Side-chain swaps in a nanobody against a DUF503 protein

The starting design is a nanobody (VHH) set against the strands and neighboring loops of a bacterial DUF503 domain-containing protein. All structures and binding outcomes here come from a computer model, not from measurement.

Target: MRIAAITFRLHAPWVHSLKEKRMIVKSIIGKLQSRFHVSAAEIDEQDTHQIIVVGVAAIVPHNAQADSLMDKISRFVEENCEAEIIDEEREVR

Starting design: QVKLQESGGGLVQPGGSLRLSCASSVPISSFRFMGWYRQAPGKQRELVAGIKIDGKTIYADSVKGRFTISRDDAKNTVFLQMNSLTTEDTAVYYCNAFGWEGLLPVDYWGQGTQVTVSS

Predicted complex (target, then binder):
Amino acid sequence: MRIAAITFRLHAPWVHSLKEKRMIVKSIIGKLQSRFHVSAAEIDEQDTHQIIVVGVAAIVPHNAQADSLMDKISRFVEENCEAEIIDEEREVR
Amino acid sequence: QVKLQESGGGLVQPGGSLRLSCASSVPISSFRFMGWYRQAPGKQRELVAGIKIDGKTIYADSVKGRFTISRDDAKNTVFLQMNSLTTEDTAVYYCNAFGWEGLLPVDYWGQGTQVTVSS
């Protein structure tokens, strides 16, 4: 049993309020949970309008499935979130 | 210990320019990202400009075309050139450096420098 984990740093340059930010955060977290059956949450920068930091984790049987899942998640975020991925970090435990 | 020191803030008239500097006690190539944040009284902190280790830059929409972030790795310094300033740019400006420890973000902050745009 392995844990696949990935953290995204996203940039939303148009955001001027925490209300706008929370809509984006809620949207991408909900899409991730629905699409992949993962745990997802905002983990940092909660008070910064233009930066979103989201952590995602899932249990997978093997390293190959962890790598495949993380690639799919990263592509999904890129295609389905208006905020741009400016950094990501991955781990398999 | 990582230390970041801002300089270059001050009072300027609308339409004027300022250049902020942020000197790092360690090589800035050790960070994944450096940025300038600002916070006005009663407002939430916002990212104004950032520069990645690969040199790519990002900006808040409110400052695009007026502000330019740059880095000088040899001097361990990041700069923010601010042109066409308005009263809406009045804030404390903070230098930030960012990297990962495992999956966890680690941020270092300067003490801030005041920028005041006023007639």
């Amino acid at each position: 049993m392995r844990i696949a984990a990935i953290t995204f740093r996203l940039h939303a340059p148009w955001v001027h309020s925490l209300k706008e930010k929370r809509m984006i955060v809620k949207s991408i977290i909900g899409k991730l949970q629905s699409r992949f059956h993962v745990s997802a949450a905002e983990i940092d920068e909660q008070d910064t309008h233009q930066i979103i930091v989201v952590g995602v984790a899932a249990i997978v049987p093997h390293n190959a499935q962890a790598d495949s899942l993380m690639d799919k998640i990263s592509r999904f975020v890129e295609e389905n979130c208006e905020a741009e991925i400016i950094d990501e970090e991955r781990e398999v435990r | 210990q990582v230390k970041l020191q801002e300089s270059g803030g001050g009072l300027v008239q609308p339409g004027g320019s300022l250049r902020l500097s942020c000197a790092s006690s360690v090589p800035i190539s050790s960070f994944r990202f450096m940025g300038w944040y600002r916070q006005a009284p009663g407002k939430q902190r916002e990212l104004v400009a950032g520069i990645k280790i690969d040199g790519k830059t990002i900006y808040a929409d409110s400052v695009k075309g007026r502000f330019t972030i740059s880095r000088d790795d040899a001097k361990n310094t990041v700069f923010l050139q601010m042109n066409s300033l308005t009263t809406e740019d009045t804030a404390v400006y903070y230098c930030n450096a960012f990297g990962w420890e495992g999956l966890l973000p680690v941020d270092y902050w300067g003490q801030g420098t005041q920028v005041t745009v006023s007639s």

Numbering runs sequentially along each chain, without an antibody scheme. The binder's CDR3 lies across the target's strands, CDR1 and CDR2 sit near target I86 and D87, and the framework meets the target loop around T48. Each step swaps binder residues in the parent sequence, the best design so far.

Step 1. Binder F98 packs against target R9, while G102 grazes target E89. What does F98->Y + G102->L do?

Result: The variant is far less likely to bind, by the model, and has no reliable pose. The added hydroxyl or the loss of a flexible glycine could be responsible.

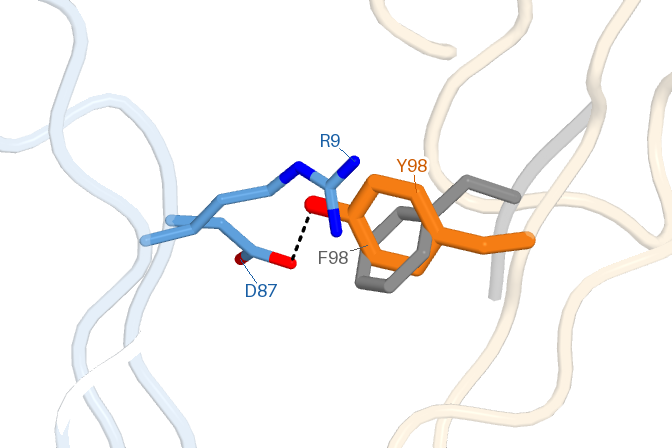
F98->Y near target R9 and D87, with the old side chain gray, the new one orange and target residues blue. Each close-up shows one of several predicted models, with close polar atoms joined by dashes; the description keeps to bonds found in a majority of the models.

Step 2. Binder R32 forms salt bridges with target D87 and E89, F33 brushes target R9 and I86, and I58 rests on target H11 and I86. How does R32->Y + F33->Q + I58->D fare?

Result: It is predicted to bind much worse, with no settled pose. Losing a positive charge and adding a negative one probably suits this acidic surface poorly.

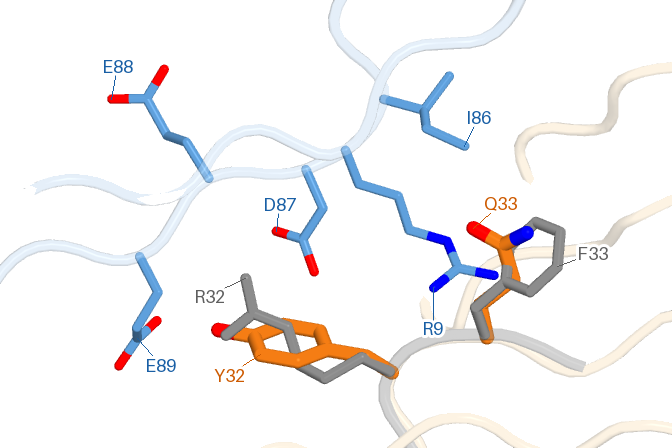
R32->Y + F33->Q laid onto the parent's pose, near target R9, I86, D87 and E89.

Step 3. Binder R32 and I58 have those same partners, and Y59 lightly touches target H11 and P13. What about R32->L + I58->L + Y59->M?

Result: This is computed to be highly unfavorable, and placement is uncertain. Leucine cannot make the salt bridges of R32, a plausible cost shared with step 2.

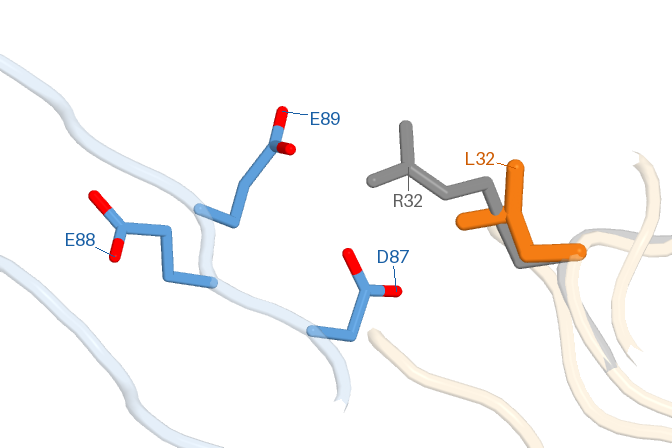
R32->L laid onto the parent's pose, near target D87, E88 and E89.

Step 4. Binder L103 packs on target A5, E89, R90 and E91, with a backbone hydrogen bond to target T7. With Y59 skimming target H11 and P13 and F98 on target R9, what follows from Y59->A + F98->L + L103->F?

Result: The swaps are predicted to impair binding severely. No dependable pose emerges to show which one matters.

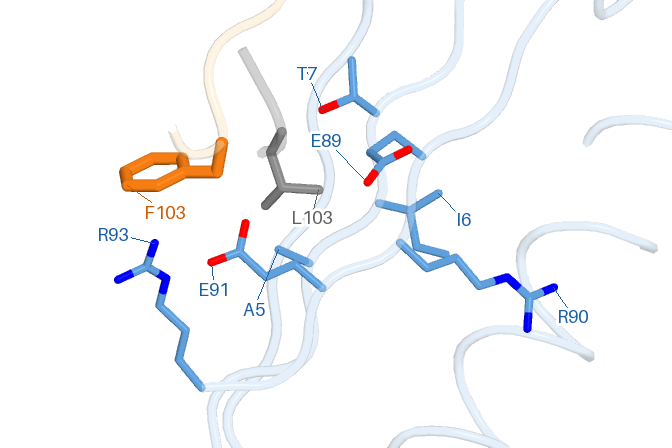
L103->F near target A5, T7 and E89 to E91.

Step 5. Binder G99 has no steady partner, and L103 lies on target A5 and E89 to E91. What does G99->N + L103->F do?

Result: Binding is predicted to improve, and this becomes the parent sequence. F103 packs on target A5 and E91 and makes backbone hydrogen bonds to target T7 and E91, while N99 has no steady contact. Binder R45 gains a backbone bond to target D47, though R32 loses target E89. Since phenylalanine is tolerated here, the loss in step 4 more likely involves the other swaps.

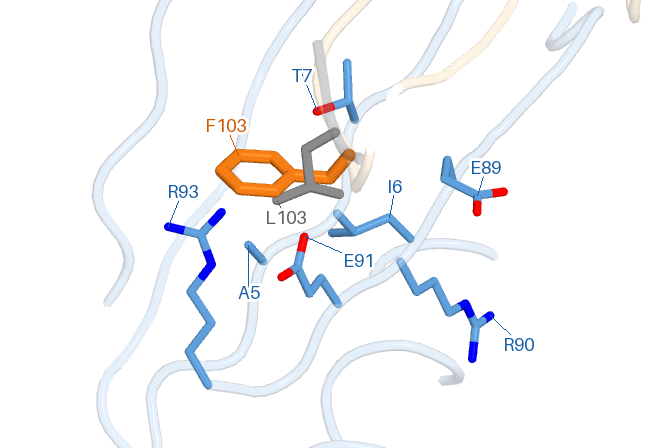
L103->F beside target A5, T7 and E91.

Step 6. Binder F98 sits on target R9, and P105 on target D44. How does F98->L + P105->S compare?

Result: It is far inferior by the score and lacks a convincing pose. F98->L also appears in step 4, suggesting that the aromatic ring matters.

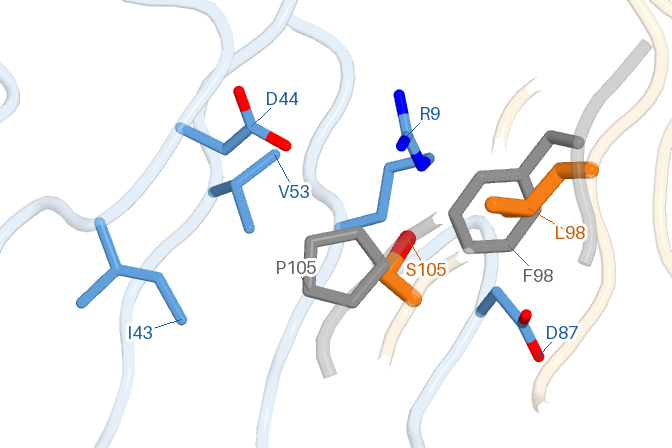
F98->L + P105->S near target R9, D44, V53 and D87.

Step 7. Binder D54 has no steady contact, F103 packs on target A5 and E91, and P105 on target D44. What comes of D54->N + F103->L + P105->S?

Result: The variant is more likely to bind, by the model, and becomes the parent sequence, keeping N99. S105 hydrogen-bonds to target R9 and packs on target V53, L103 returns to target E89 to E91, and N54 stays out of steady contact. Binder F33 gains packing on target I86, while the framework loses its bonds to target E45 and D47. Serine's hydroxyl may help, though no swap is isolated. Its presence here casts more suspicion on F98->L in step 6.

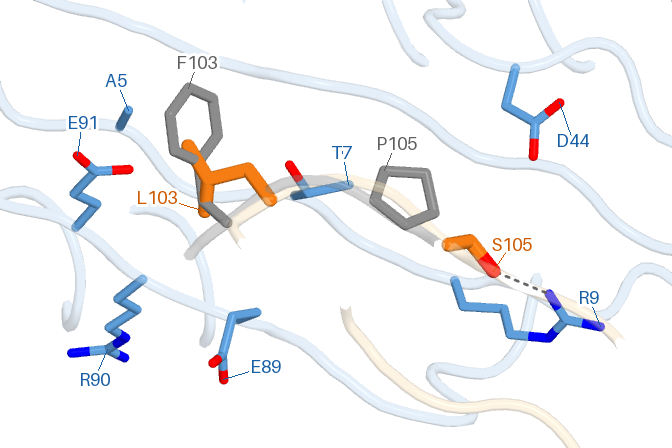
F103->L + P105->S near target T7, R9, D44 and E89 to E91.

Step 8. Binder K52 packs on target I86 and hydrogen-bonds to its backbone. F98 now covers target R9, I86 and D87, and G102 grazes target E89. What does K52->I + F98->E + G102->E do?

Result: Predicted binding is much worse, with no reliable pose. Isoleucine cannot donate the side-chain hydrogen bond, and the glutamates may be repelled by target D87 and E89.

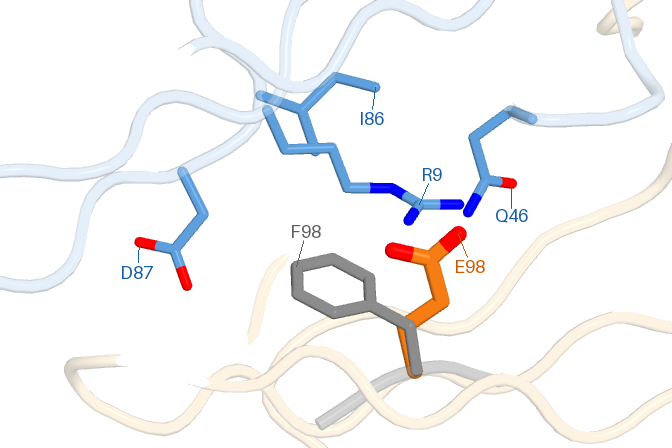
F98->E laid onto the parent's pose, near target R9, I86 and D87.

Step 9. Binder I58 now only brushes target H11 and I86, and E101 has no steady partner. D107, though close to the like-charged target D44, forms a salt bridge with target R9 and a hydrogen bond with target Q46. How does I58->F + E101->V + D107->T fare?

Result: The change is computed to be strongly unfavorable. F58 packs on target H11, E84 and I86, and V101 has no steady contact. T107 only skims target R9 and E45, so the lost polar bonds may outweigh the added packing.

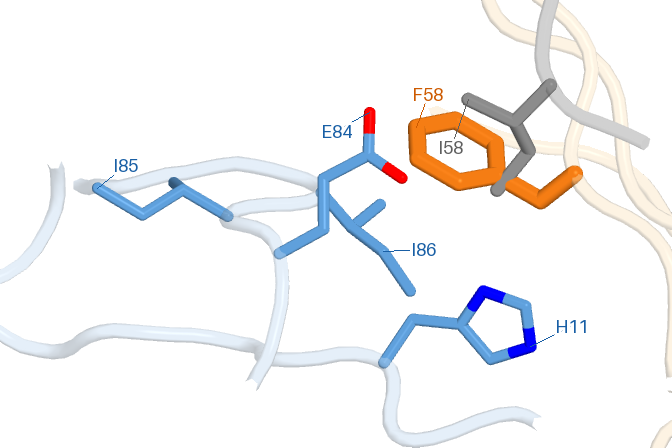
I58->F near target H11, E84 and I86.

Step 10. Binder K52 holds target I86, and L103 lies along target E89 to E91. What about K52->R + L103->R?

Result: The variant is much less likely to bind, by the model, and finds no settled pose. Positive charge is apparently not enough near these glutamates, perhaps because arginine fits poorly.

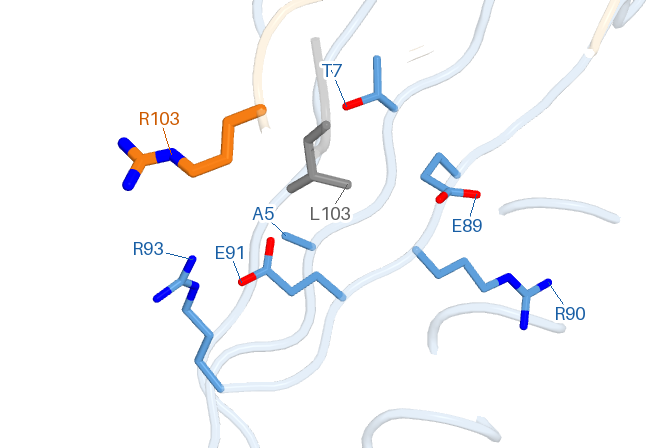
L103->R laid onto the parent's pose, near target T7 and E89 to E91.

Step 11. Binder N96 grazes target R9, F98 covers target R9, I86 and D87, and L103 packs on target E89 to E91. What follows from N96->L + F98->Y + L103->R?

Result: By the score it is far inferior, and its placement is uncertain. F98->Y and L103->R each appear in an earlier loss, so either could contribute.

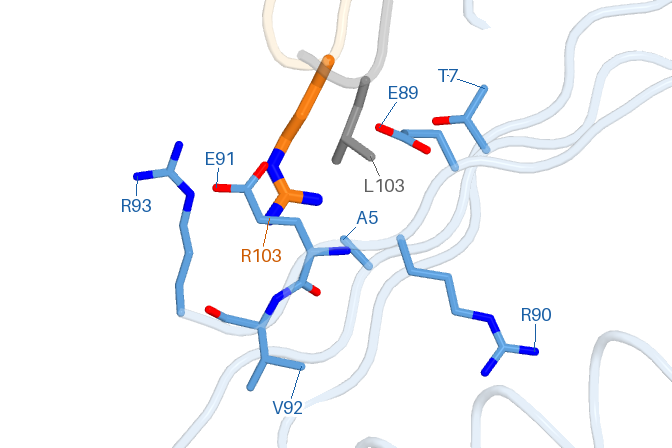
L103->R laid onto the parent's pose, near target A5, T7 and E89 to R93.

Step 12. Binder F33 packs on target I86, G102 skims target E89, and L103 bonds through its backbone to target T7. What does F33->L + G102->L + L103->F do?

Result: Binding is predicted to be greatly impaired. L33 only brushes target R9 and I86, and L102 has no steady partner. F103 packs on target A5 and E91 but lacks the T7 bond it makes in step 5, and framework hydrogen bonds to target T48 and Q50 disappear. This suggests that the binder sits differently.

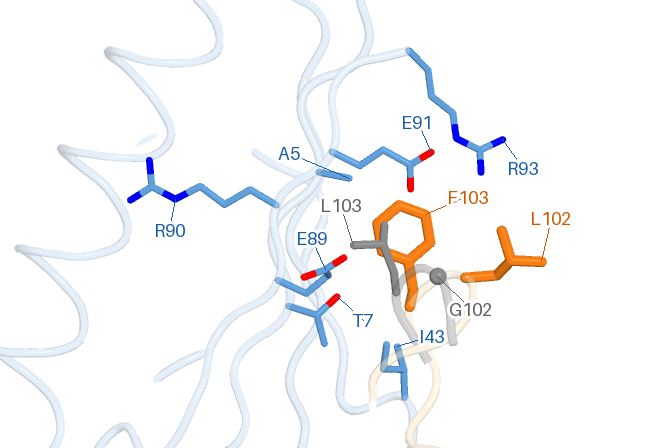
G102->L + L103->F near target A5, T7 and E89 to E91.

Step 13. Binder W100 spans target T7, R9 and D87 to E89, hydrogen-bonding to D87, while D107 bonds to target R9 and Q46. How does W100->H + D107->T compare?

Result: It is predicted to bind far worse. H100 keeps the hydrogen bond but packs only on target E89, and T107 hardly reaches target R9. The smaller ring and the lost salt bridge probably both cost something.

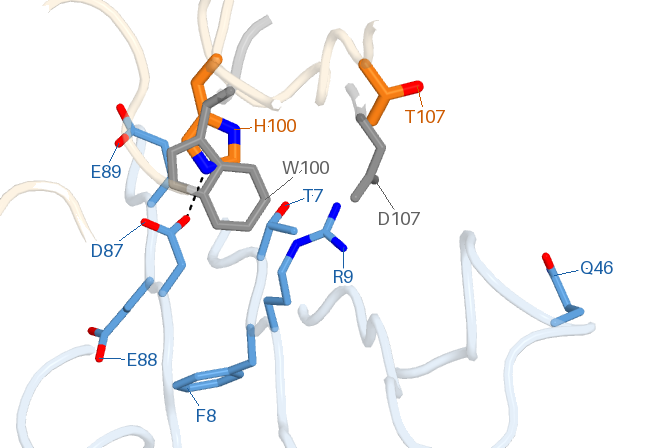
W100->H + D107->T near target T7, R9, Q46, D87 and E89.

Step 14. Binder F33 rests on target I86, L103 on target E89 to E91, and D107 pairs with target R9. What comes of F33->R + L103->F + D107->S?

Result: The computed effect is very unfavorable, with no dependable pose. Serine cannot form the salt bridge, and arginine at 33 may be repelled by target R9.

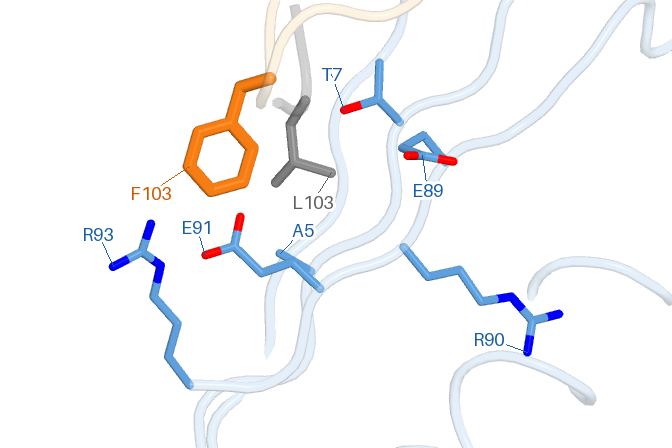
L103->F laid onto the parent's pose, near target A5, T7 and E89 to E91.

Step 15. Binder L103 packs on target E89 to E91, S105 hydrogen-bonds to target R9, and D107 bonds to target R9 and Q46. What does L103->I + S105->L + D107->N do?

Result: The variant is predicted to bind worse, though by less than the other losing variants. I103 keeps leucine's contacts, L105 packs on target R9 and V53, and N107 just grazes target D44. Losing the polar bonds to target R9 is a likely cost.

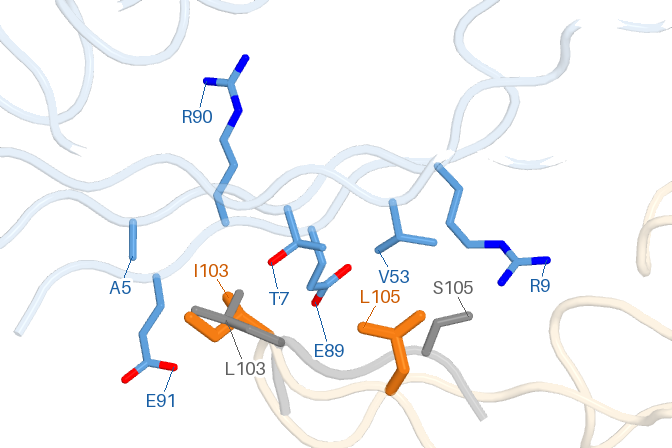
L103->I + S105->L near target T7, R9, V53 and E89 to E91.

Step 16. Binder W100 spans target T7, R9 and D87 to E89, L103 lies on target E89 to E91, and S105 bonds to target R9. How does W100->Y + L103->F + S105->G fare?

Result: The model makes it far less likely to bind and gives no convincing pose. Tyrosine may cover too little of the strands, and glycine has no hydroxyl for target R9.

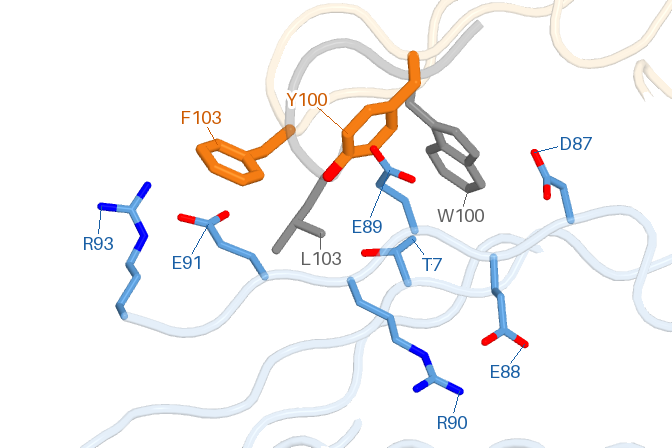
W100->Y + L103->F laid onto the parent's pose, near target T7 and D87 to E91.

Step 17. Binder K52 bonds to the backbone of target I86, and S105 sits against target R9 and V53. What about K52->Q + S105->F?

Result: This pair is predicted to impair binding sharply, leaving placement uncertain. Glutamine is shorter than lysine and uncharged, and phenylalanine may crowd the space serine occupies.

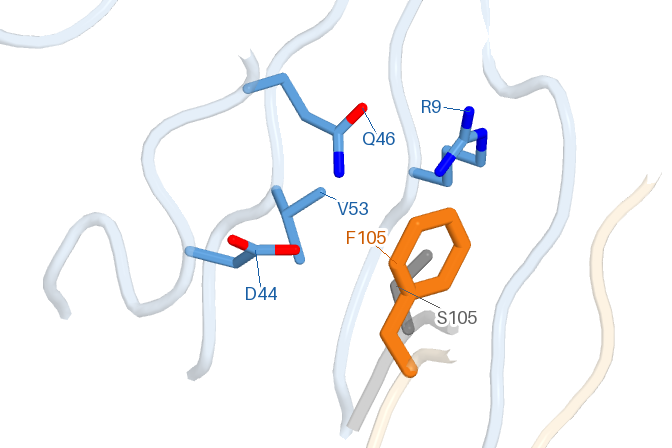
S105->F laid onto the parent's pose, near target R9, D44, Q46 and V53.

Step 18. Binder N96 skims target R9, L103 packs on target E89 to E91, and D107 bonds to target R9 and Q46. What follows from N96->T + L103->V + D107->E?

Result: It is greatly inferior by the score, with no reliable pose. Glutamate keeps the charge, so side-chain length may matter at 107, but the other swaps could equally be responsible.

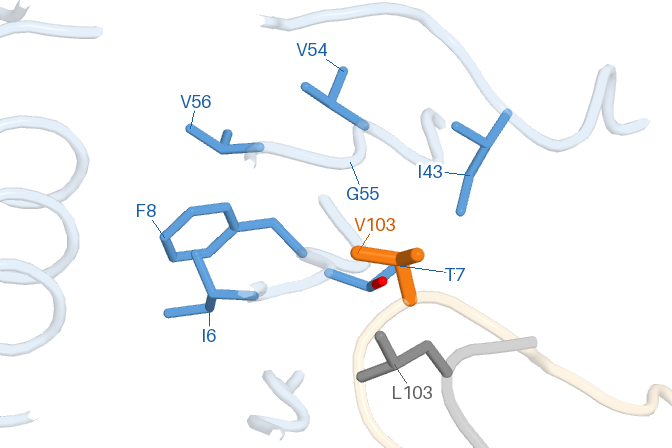
L103->V laid onto the parent's pose, with target I6, T7, F8, I43 and V54 to V56.

The best design is the one from step 7, carrying D54->N + G99->N + P105->S relative to the start. It is predicted to bind far better than the starting design, with a confidently modelled interface.

Final design: QVKLQESGGGLVQPGGSLRLSCASSVPISSFRFMGWYRQAPGKQRELVAGIKINGKTIYADSVKGRFTISRDDAKNTVFLQMNSLTTEDTAVYYCNAFNWEGLLSVDYWGQGTQVTVSS

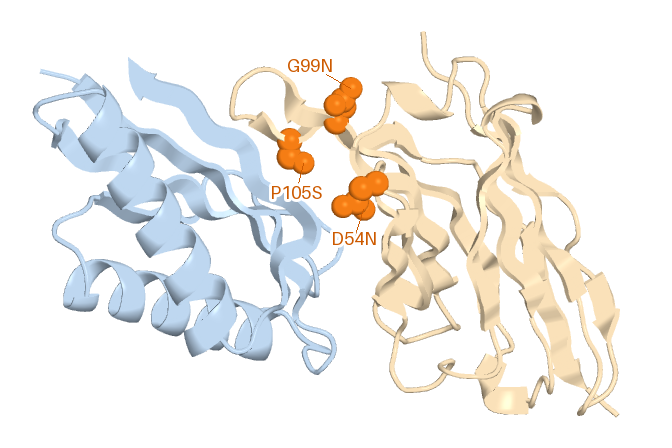
The final complex, with the target pale blue, the binder pale orange and side chains that differ from the start as orange spheres.

The predictions favor a binder that surrounds target R9, with phenylalanine at 98 and tryptophan at 100 for packing, serine at 105 for a hydrogen bond and aspartate at 107 for a salt bridge. Along target E89 to E91, they favor a hydrophobic residue at 103, leucine in the best design, whose backbone bonds to target T7. Binder R32 supplies a positive charge for target D87, F33 and K52 hold target I86, and the framework grips the target from T48 to I51.

Designs are predicted to do worse when they replace the aromatics at 33, 98 or 100, alter R32, K52 or D107, enlarge G102 or S105, or put arginine at 103. Because every step combines swaps, these preferences are inferred from recurring patterns, and none is established for a single residue.